Engineer: The target is an ASCH domain-containing protein from Actinomycetes, with the sequence: MTERRINIRKPYFDLIKNGVKTVEVRVGYPGMRKIAAGQVLVFRSGDESCRTEVVKVVEYPSFEAMADAEDIAAIGGDMGRGELLAACRDIYPPEKEALGVLAIHLRRPTT

The starting binder is: SREEAERIMRELWEKFKEEIAKKLGLSVKAAERDAKQLADNDVFKDPEKAKKLTAKEIVKLIEFQ

Modelled complex:
């Protein structure tokens, strides 16, 4: 299973590292859609990294559909629904959201 | 330098913009913002390696940015 490196903003990196964030949100770029259960994702922020394993990937037609179905705290910690949606839309404007919204479920890897 | 990284990325964009946009599933306009942000990627700390980036490599960098 090939290891895949993926960049993430520092606040979300910290949430993954401390175990609060177990769901990562991306859009359905063709290469991103190749991520599958069992794959190792290595999140990077500056000089720091954190290894995770993909449990499953769930696709939604929109950020709103994802927010209705997923545990908001598992995505953004203390963020409320509106704050989470605003953050997603800031990173991914409507044309990118239209590619499909991917909820990537993560766990700690077995070392 | 940052200016050199920006120049190299602009050159790569002009060369590959249609292929990059197509591979991402985006309009050229939508993909341009993502490509321009790559000038901040660590690969551009080595200008000689950055100049040799292919469209496929640029797409991968954008997707996992």
């Amino acid at each position: 299973m090939t290891e895949r490196r993926i960049n993430i903003r520092k606040p979300y990196f910290d949430l993954i590292k401390n175990g609060v964030k177990t769901v990562e949100v991306r859009v359905g770029y063709p290469g991103m859609r190749k991520i599958a259960a069992g794959q190792v994702l290595v999140f990077r922020s500056g000089d720091e990294s954190c290894r995770t394993e993909v449990v499953k990937v769930v696709e939604y037609p929109s950020f709103e559909a994802m927010a209705d179905a997923e545990d908001i705290a598992a995505i953004g910690g203390d963020m409320g629904r509106g704050e989470l949606l605003a953050a997603c839309r800031d990173i991914y404007p409507p044309e990118k959201e239209a590619l499909g919204v991917l909820a990537i479920h993560l766990r700690r890897p077995t070392t | 330098s940052r200016e050199e990284a920006e120049r190299i990325m602009r050159e790569l964009w002009e060369k590959f913009k249609e292929e990059i946009a197509k591979k991402l599933g985006l309009s050229v306009k939508a993909a341009e913002r993502d490509a321009k942000q790559l000038a901040d990627n660590d690969v551009f700390k080595d200008p000689e390696k950055a100049k040799k980036l292919t469209a496929k490599e640029i797409v991968k960098l954008i997707e996992f940015q």

Analyst: All structures and binding outcomes here are computed predictions, not measurements.

Engineer: True or false: the binder mutations S27A/F64Y weaken binding.

Analyst: True, predicted binding is much weaker, so the starting design remains the incumbent. Its loop residue S27 hydrogen-bonds to target E95, while F64, in helix 4, nestles among target R4, I6, G31, M32 and I35. Alanine removes a hydrogen-bonding hydroxyl, and tyrosine adds one at a largely nonpolar site. Either could hurt, but the variant cannot be placed reliably on the target.

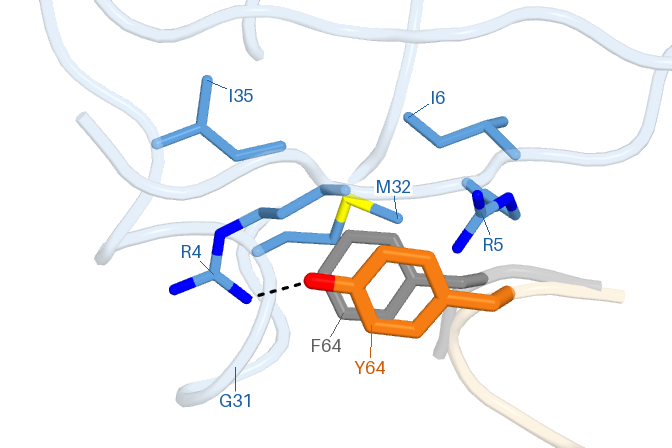
Binder mutation F64Y near target R4, I6, M32 and I35, with the old side chain gray, the new one orange and target residues blue. Each close-up shows one of several predicted models, with close polar atoms joined by dashes; the text counts only contacts that most of the models share.

Engineer: Rate A30V/K60E as positive, negative or null for affinity.

Analyst: Positive in the prediction, and this becomes the incumbent. In binder helix 2, A30 touches target E95, and the larger valine also reaches K96. In helix 4, K60 sits near the like-charged target R4; glutamate presumably relieves that repulsion, though it finds no lasting partner. Hydrogen bonds from binder R33 to target D90 and binder D34 to target Y29 are lost. This step alone cannot apportion the gain.

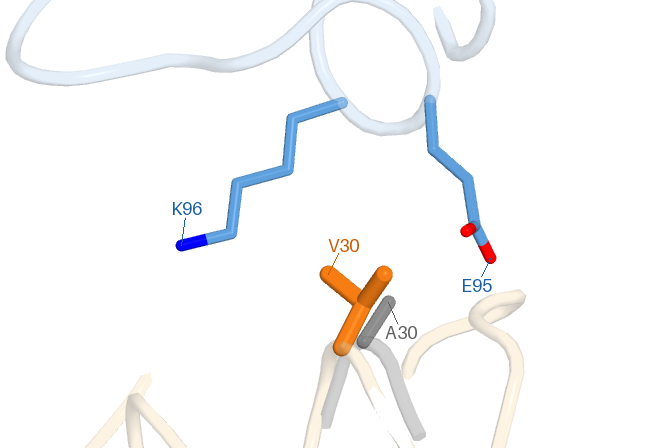
Binder mutation A30V beside target E95 and K96.

Engineer: What does K23L/Q65Y do to binding?

Analyst: It sharply weakens predicted binding and is dropped. Binder K23, in helix 1, only grazes target P30, and the terminal Q65 hydrogen-bonds through its backbone to target R26. Both replacements are more hydrophobic, but with no dependable model of the new complex, the cause stays unclear.

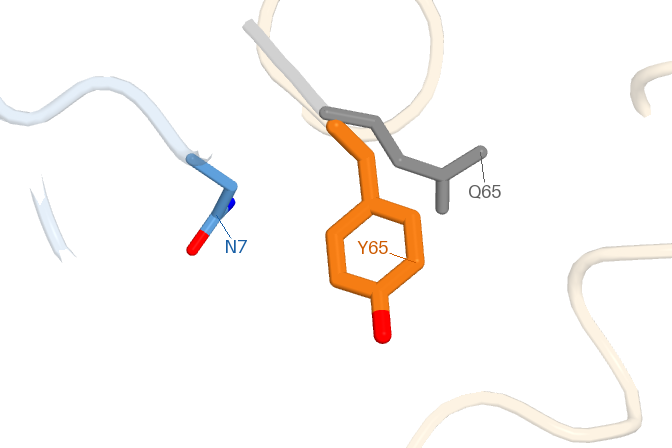
Binder mutation Q65Y beside target N7.

Engineer: Suppose someone swaps in L26Y. Is that an upgrade?

Analyst: No, a large predicted downgrade. The binder's loop residue L26 rests against target E95, K96 and L99, whereas tyrosine yields no trustworthy bound arrangement. Glutamate and lysine have hydrocarbon stems that a leucine can lie along, and a bulky, rigid ring may not fit there. Leucine stays.

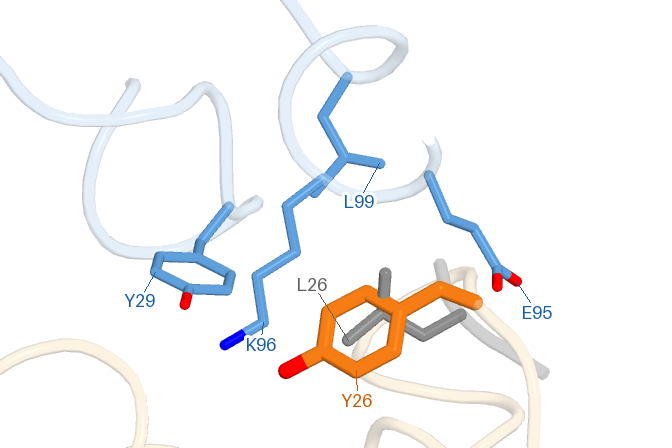
Binder mutation L26Y among target Y29, E95, K96 and L99.

Engineer: True or false: F64S makes a weaker binder.

Analyst: True, it is predicted to be weaker, so F64 is kept. Serine retains the backbone hydrogen bond with target N7 and adds a bond to the backbone of target R5, but gives up the ring's packing. Elsewhere, binder E63 gains a salt bridge to target R4, and binder V30 slips off target K96. The polar gains apparently cannot replace the lost nonpolar contact.

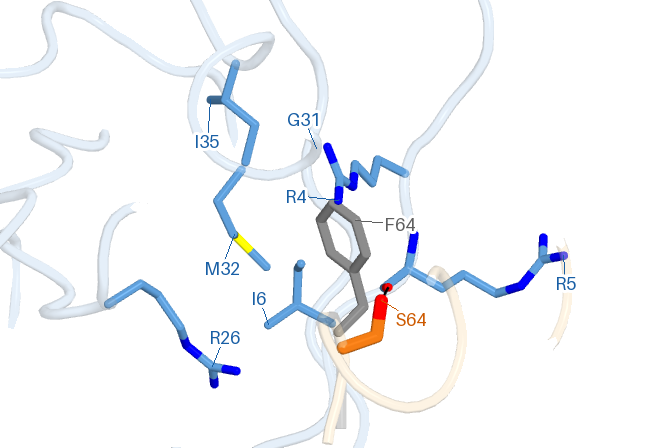
Binder mutation F64S near target R4, R5, I6, M32 and I35.

Engineer: Is G25R positive, negative or null for affinity?

Analyst: Most likely positive, by the prediction, giving a new incumbent. The binder's loop glycine only brushes target E95 and L99, while arginine lies against target P30. No salt bridge appears, so the benefit may come from its long side chain covering the proline ring.

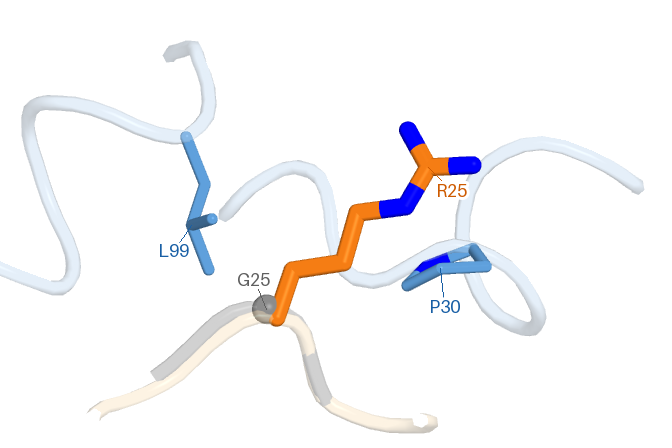
Binder mutation G25R with target P30 and L99.

Engineer: How does R25W/F64W affect binding?

Analyst: Modelled binding falls steeply, and the incumbent stands. Binder W25 keeps target P30 and adds L99. W64 still meets target R4, I6, M32 and I35 and reaches L41, but loses G31 and the backbone hydrogen bond with N7. The larger ring may push the backbone out of position, although W25 could share the blame.

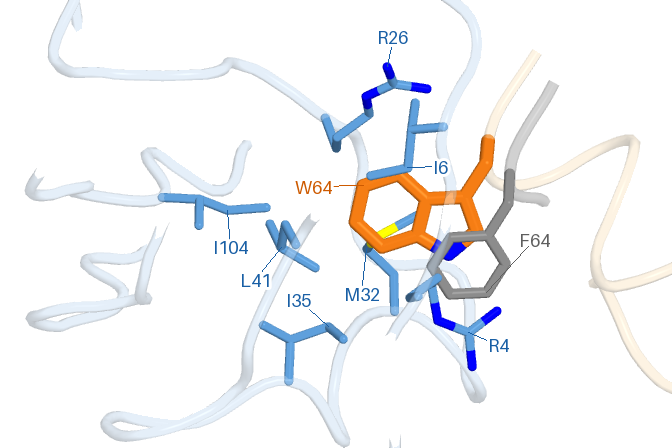
Binder mutation F64W among target R4, I6, M32, I35 and L41.

Engineer: Would swapping in K36R be an upgrade?

Analyst: No, more of a wash in the prediction, so K36 stays. Neither side chain engages the target consistently from this spot in binder helix 2, and the charge is unchanged.

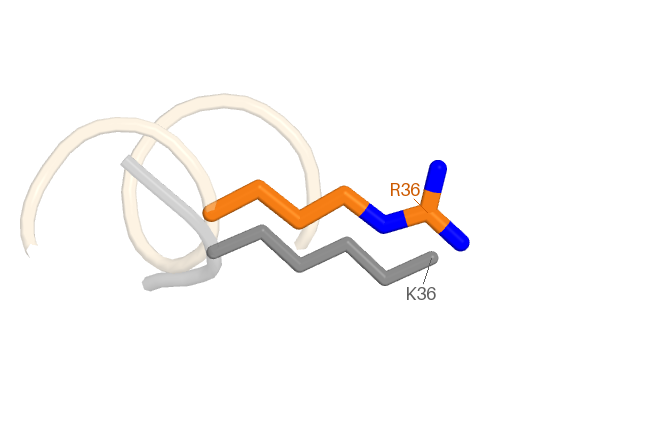
Binder mutation K36R, with no target residue close enough to draw.

Engineer: True or false: L24V/F64L weakens binding.

Analyst: True, and the predicted loss is large, so neither is kept. In binder helix 1, V24 touches target Y29 as leucine does. L64, however, retains only I6 of the ring's target partners, and its backbone bonds to target R26 in place of N7. That suggests leucine fills the site poorly, though its effect is not isolated.

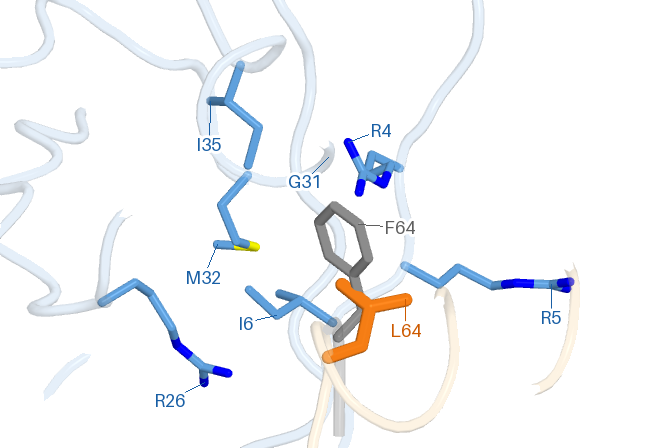
Binder mutation F64L near target R4, I6, R26, M32 and I35.

Engineer: Rate the reversion V30A for affinity.

Analyst: Negative, as computed, so valine stays. Binder V30 sits against target E95, whereas alanine scarcely reaches E95 or K96. The hydrogen bond from binder D34 to target Y29 returns without making up the loss. With binder E60 still present, this step shows that valine contributes in its own right, probably through closer packing.

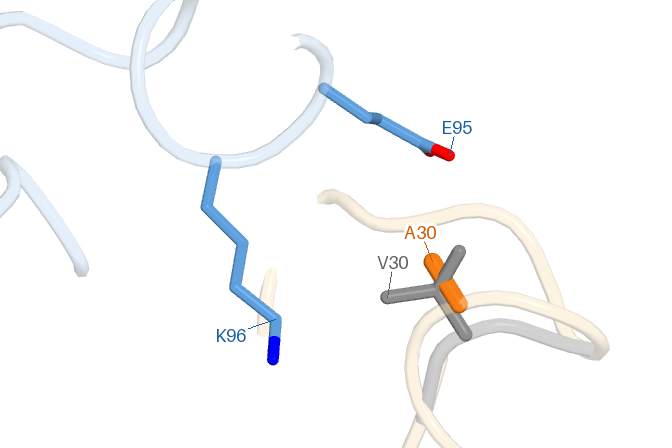
Binder mutation V30A beside target E95 and K96.

Engineer: What does L26I do to binding?

Analyst: It strengthens predicted binding and joins the incumbent. Both side chains contact target E95, K96 and L99, so the contacts do not explain the gain. Isoleucine branches closer to the backbone, which might steady the binder's loop.

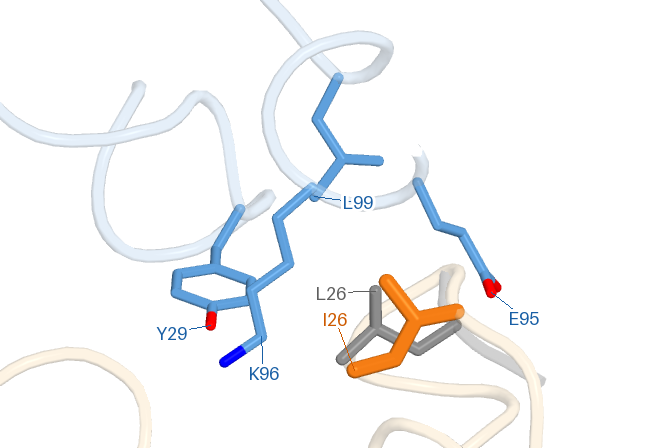
Binder mutation L26I among target Y29, E95, K96 and L99.

Engineer: Suppose D34S/N41Q goes in. Is that an upgrade?

Analyst: Yes, a predicted upgrade, and both are carried forward. In binder helix 2, the salt bridge from D34 to target K96 becomes a hydrogen bond from serine. Binder loop position 41 only skims target N7, before and after. A small neutral group may cost less to shield from water than a carboxylate, but neither mutation can be credited alone.

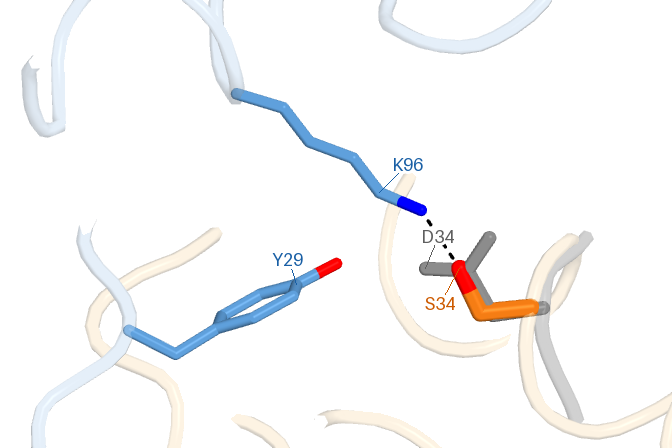
Binder mutation D34S with target Y29 and K96.

Engineer: True or false: I26V/F64K makes a weaker binder.

Analyst: True, far weaker in the prediction, and the incumbent holds. Valine shortens the binder side chain lying against target E95 and L99, while lysine brings a charge to where F64 meets target I6, M32 and I35, near the positive R4. Both are plausible costs, but no convincing complex emerges to separate them.

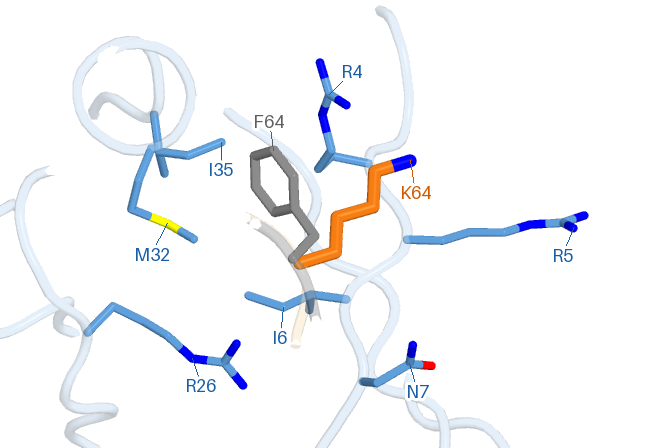
Binder mutation F64K, laid onto the earlier design's pose, near target R4, I6, N7, M32 and I35.

Engineer: How would you rate S27K/E63Y for affinity?

Analyst: Strongly negative, as modelled, so it is discarded. In the incumbent, S27 hydrogen-bonds to target E95, and E63, in helix 4, leans on target Y29 and G31 while bonding to the G31 backbone. The variant's placement is too uncertain to read contacts from. Lysine could in principle attract target E95, but either larger side chain may disrupt a close fit.

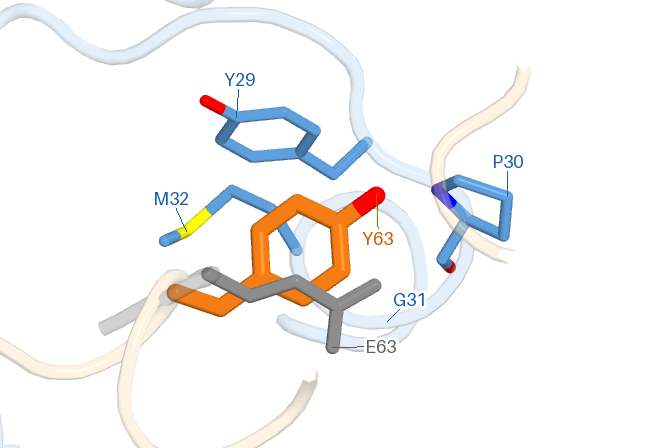
Binder mutation E63Y, laid onto the earlier design's pose, beside target Y29, P30, G31 and M32.

Engineer: What does S27N do on its own?

Analyst: It weakens predicted binding, so serine stays. Binder S27 holds target E95 through both backbone and side chain. Asparagine loses those hydrogen bonds and hardly meets E95, and neighbouring binder I26 comes away from E95 too. Being polar seems insufficient here; the position of serine's hydroxyl probably matters.

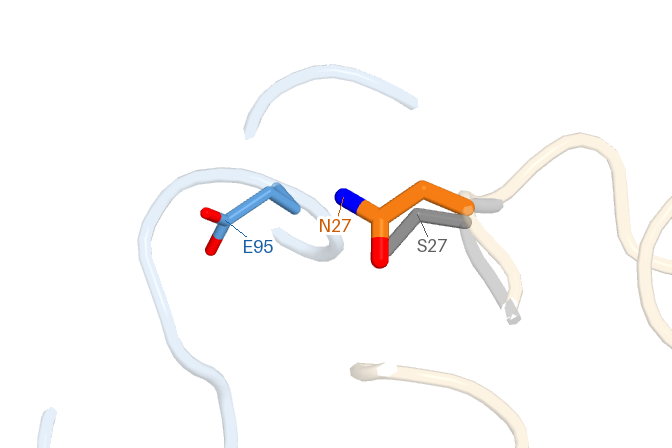
Binder mutation S27N beside target E95.

Engineer: Would I26L/F64S be an upgrade?

Analyst: No, a large predicted downgrade. Binder L26 touches target K96 as well as E95 and L99. S64 keeps target I6 and the N7 backbone bond and adds a bond to the R5 backbone, but loses R4, M32 and I35. Binder E63 picks up target M32, while binder Q65 loses its bond to target R26. Earlier single mutations favor I26 and F64, so both changes probably contribute.

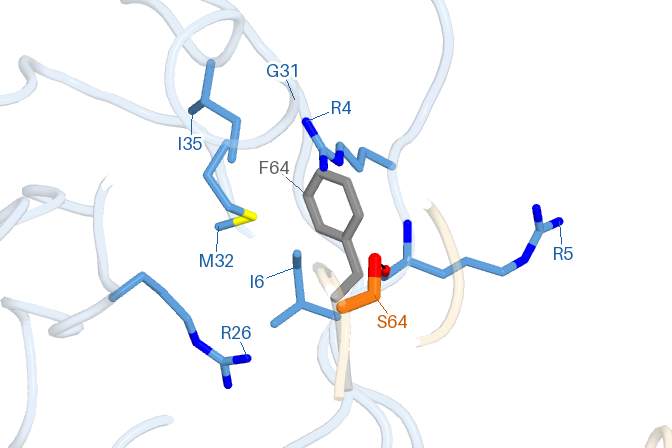
Binder mutation F64S near target R5, I6, R26, M32 and I35.

Engineer: Which design comes out best overall?

Analyst: The incumbent carrying G25R/L26I/A30V/D34S/N41Q/K60E, which is predicted to bind far better than the start and has a confidently modelled interface. Its sequence is: SREEAERIMRELWEKFKEEIAKKLRISVKVAERSAKQLADQDVFKDPEKAKKLTAKEIVELIEFQ

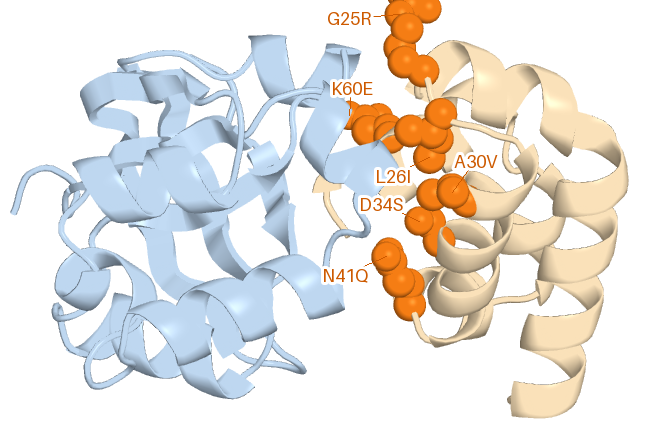
The whole final complex, with the target pale blue, the binder pale orange and side chains that differ from the start as orange spheres.

Engineer: What does this target want from a binder?

Analyst: The predictions favor two anchoring regions. In one, binder F64 sits among target R4, I6, M32 and I35, with its backbone bonded to N7. Flanking it, binder E63 meets target Y29 and G31, and the binder's Q65 backbone bonds to target R26.

In the other, the target's E95, K96 and L99 favor compact, branched side chains, binder I26 and V30, with the small hydroxyl of S27 bonding to E95. Binder L24 and the long R25 cover target Y29 and P30. Binder S34 adds a hydrogen bond to target K96, and farther off, binder D42 forms a salt bridge with target R44, though the individual worth of those bonds is untested.

The predictions argue against replacing binder F64: serine alone does worse, and every paired change there does far worse. They also disfavor tyrosine at binder position 26, asparagine at 27 and alanine at 30. Avoiding a positive charge at binder position 60, near target R4, is plausible but never tested alone.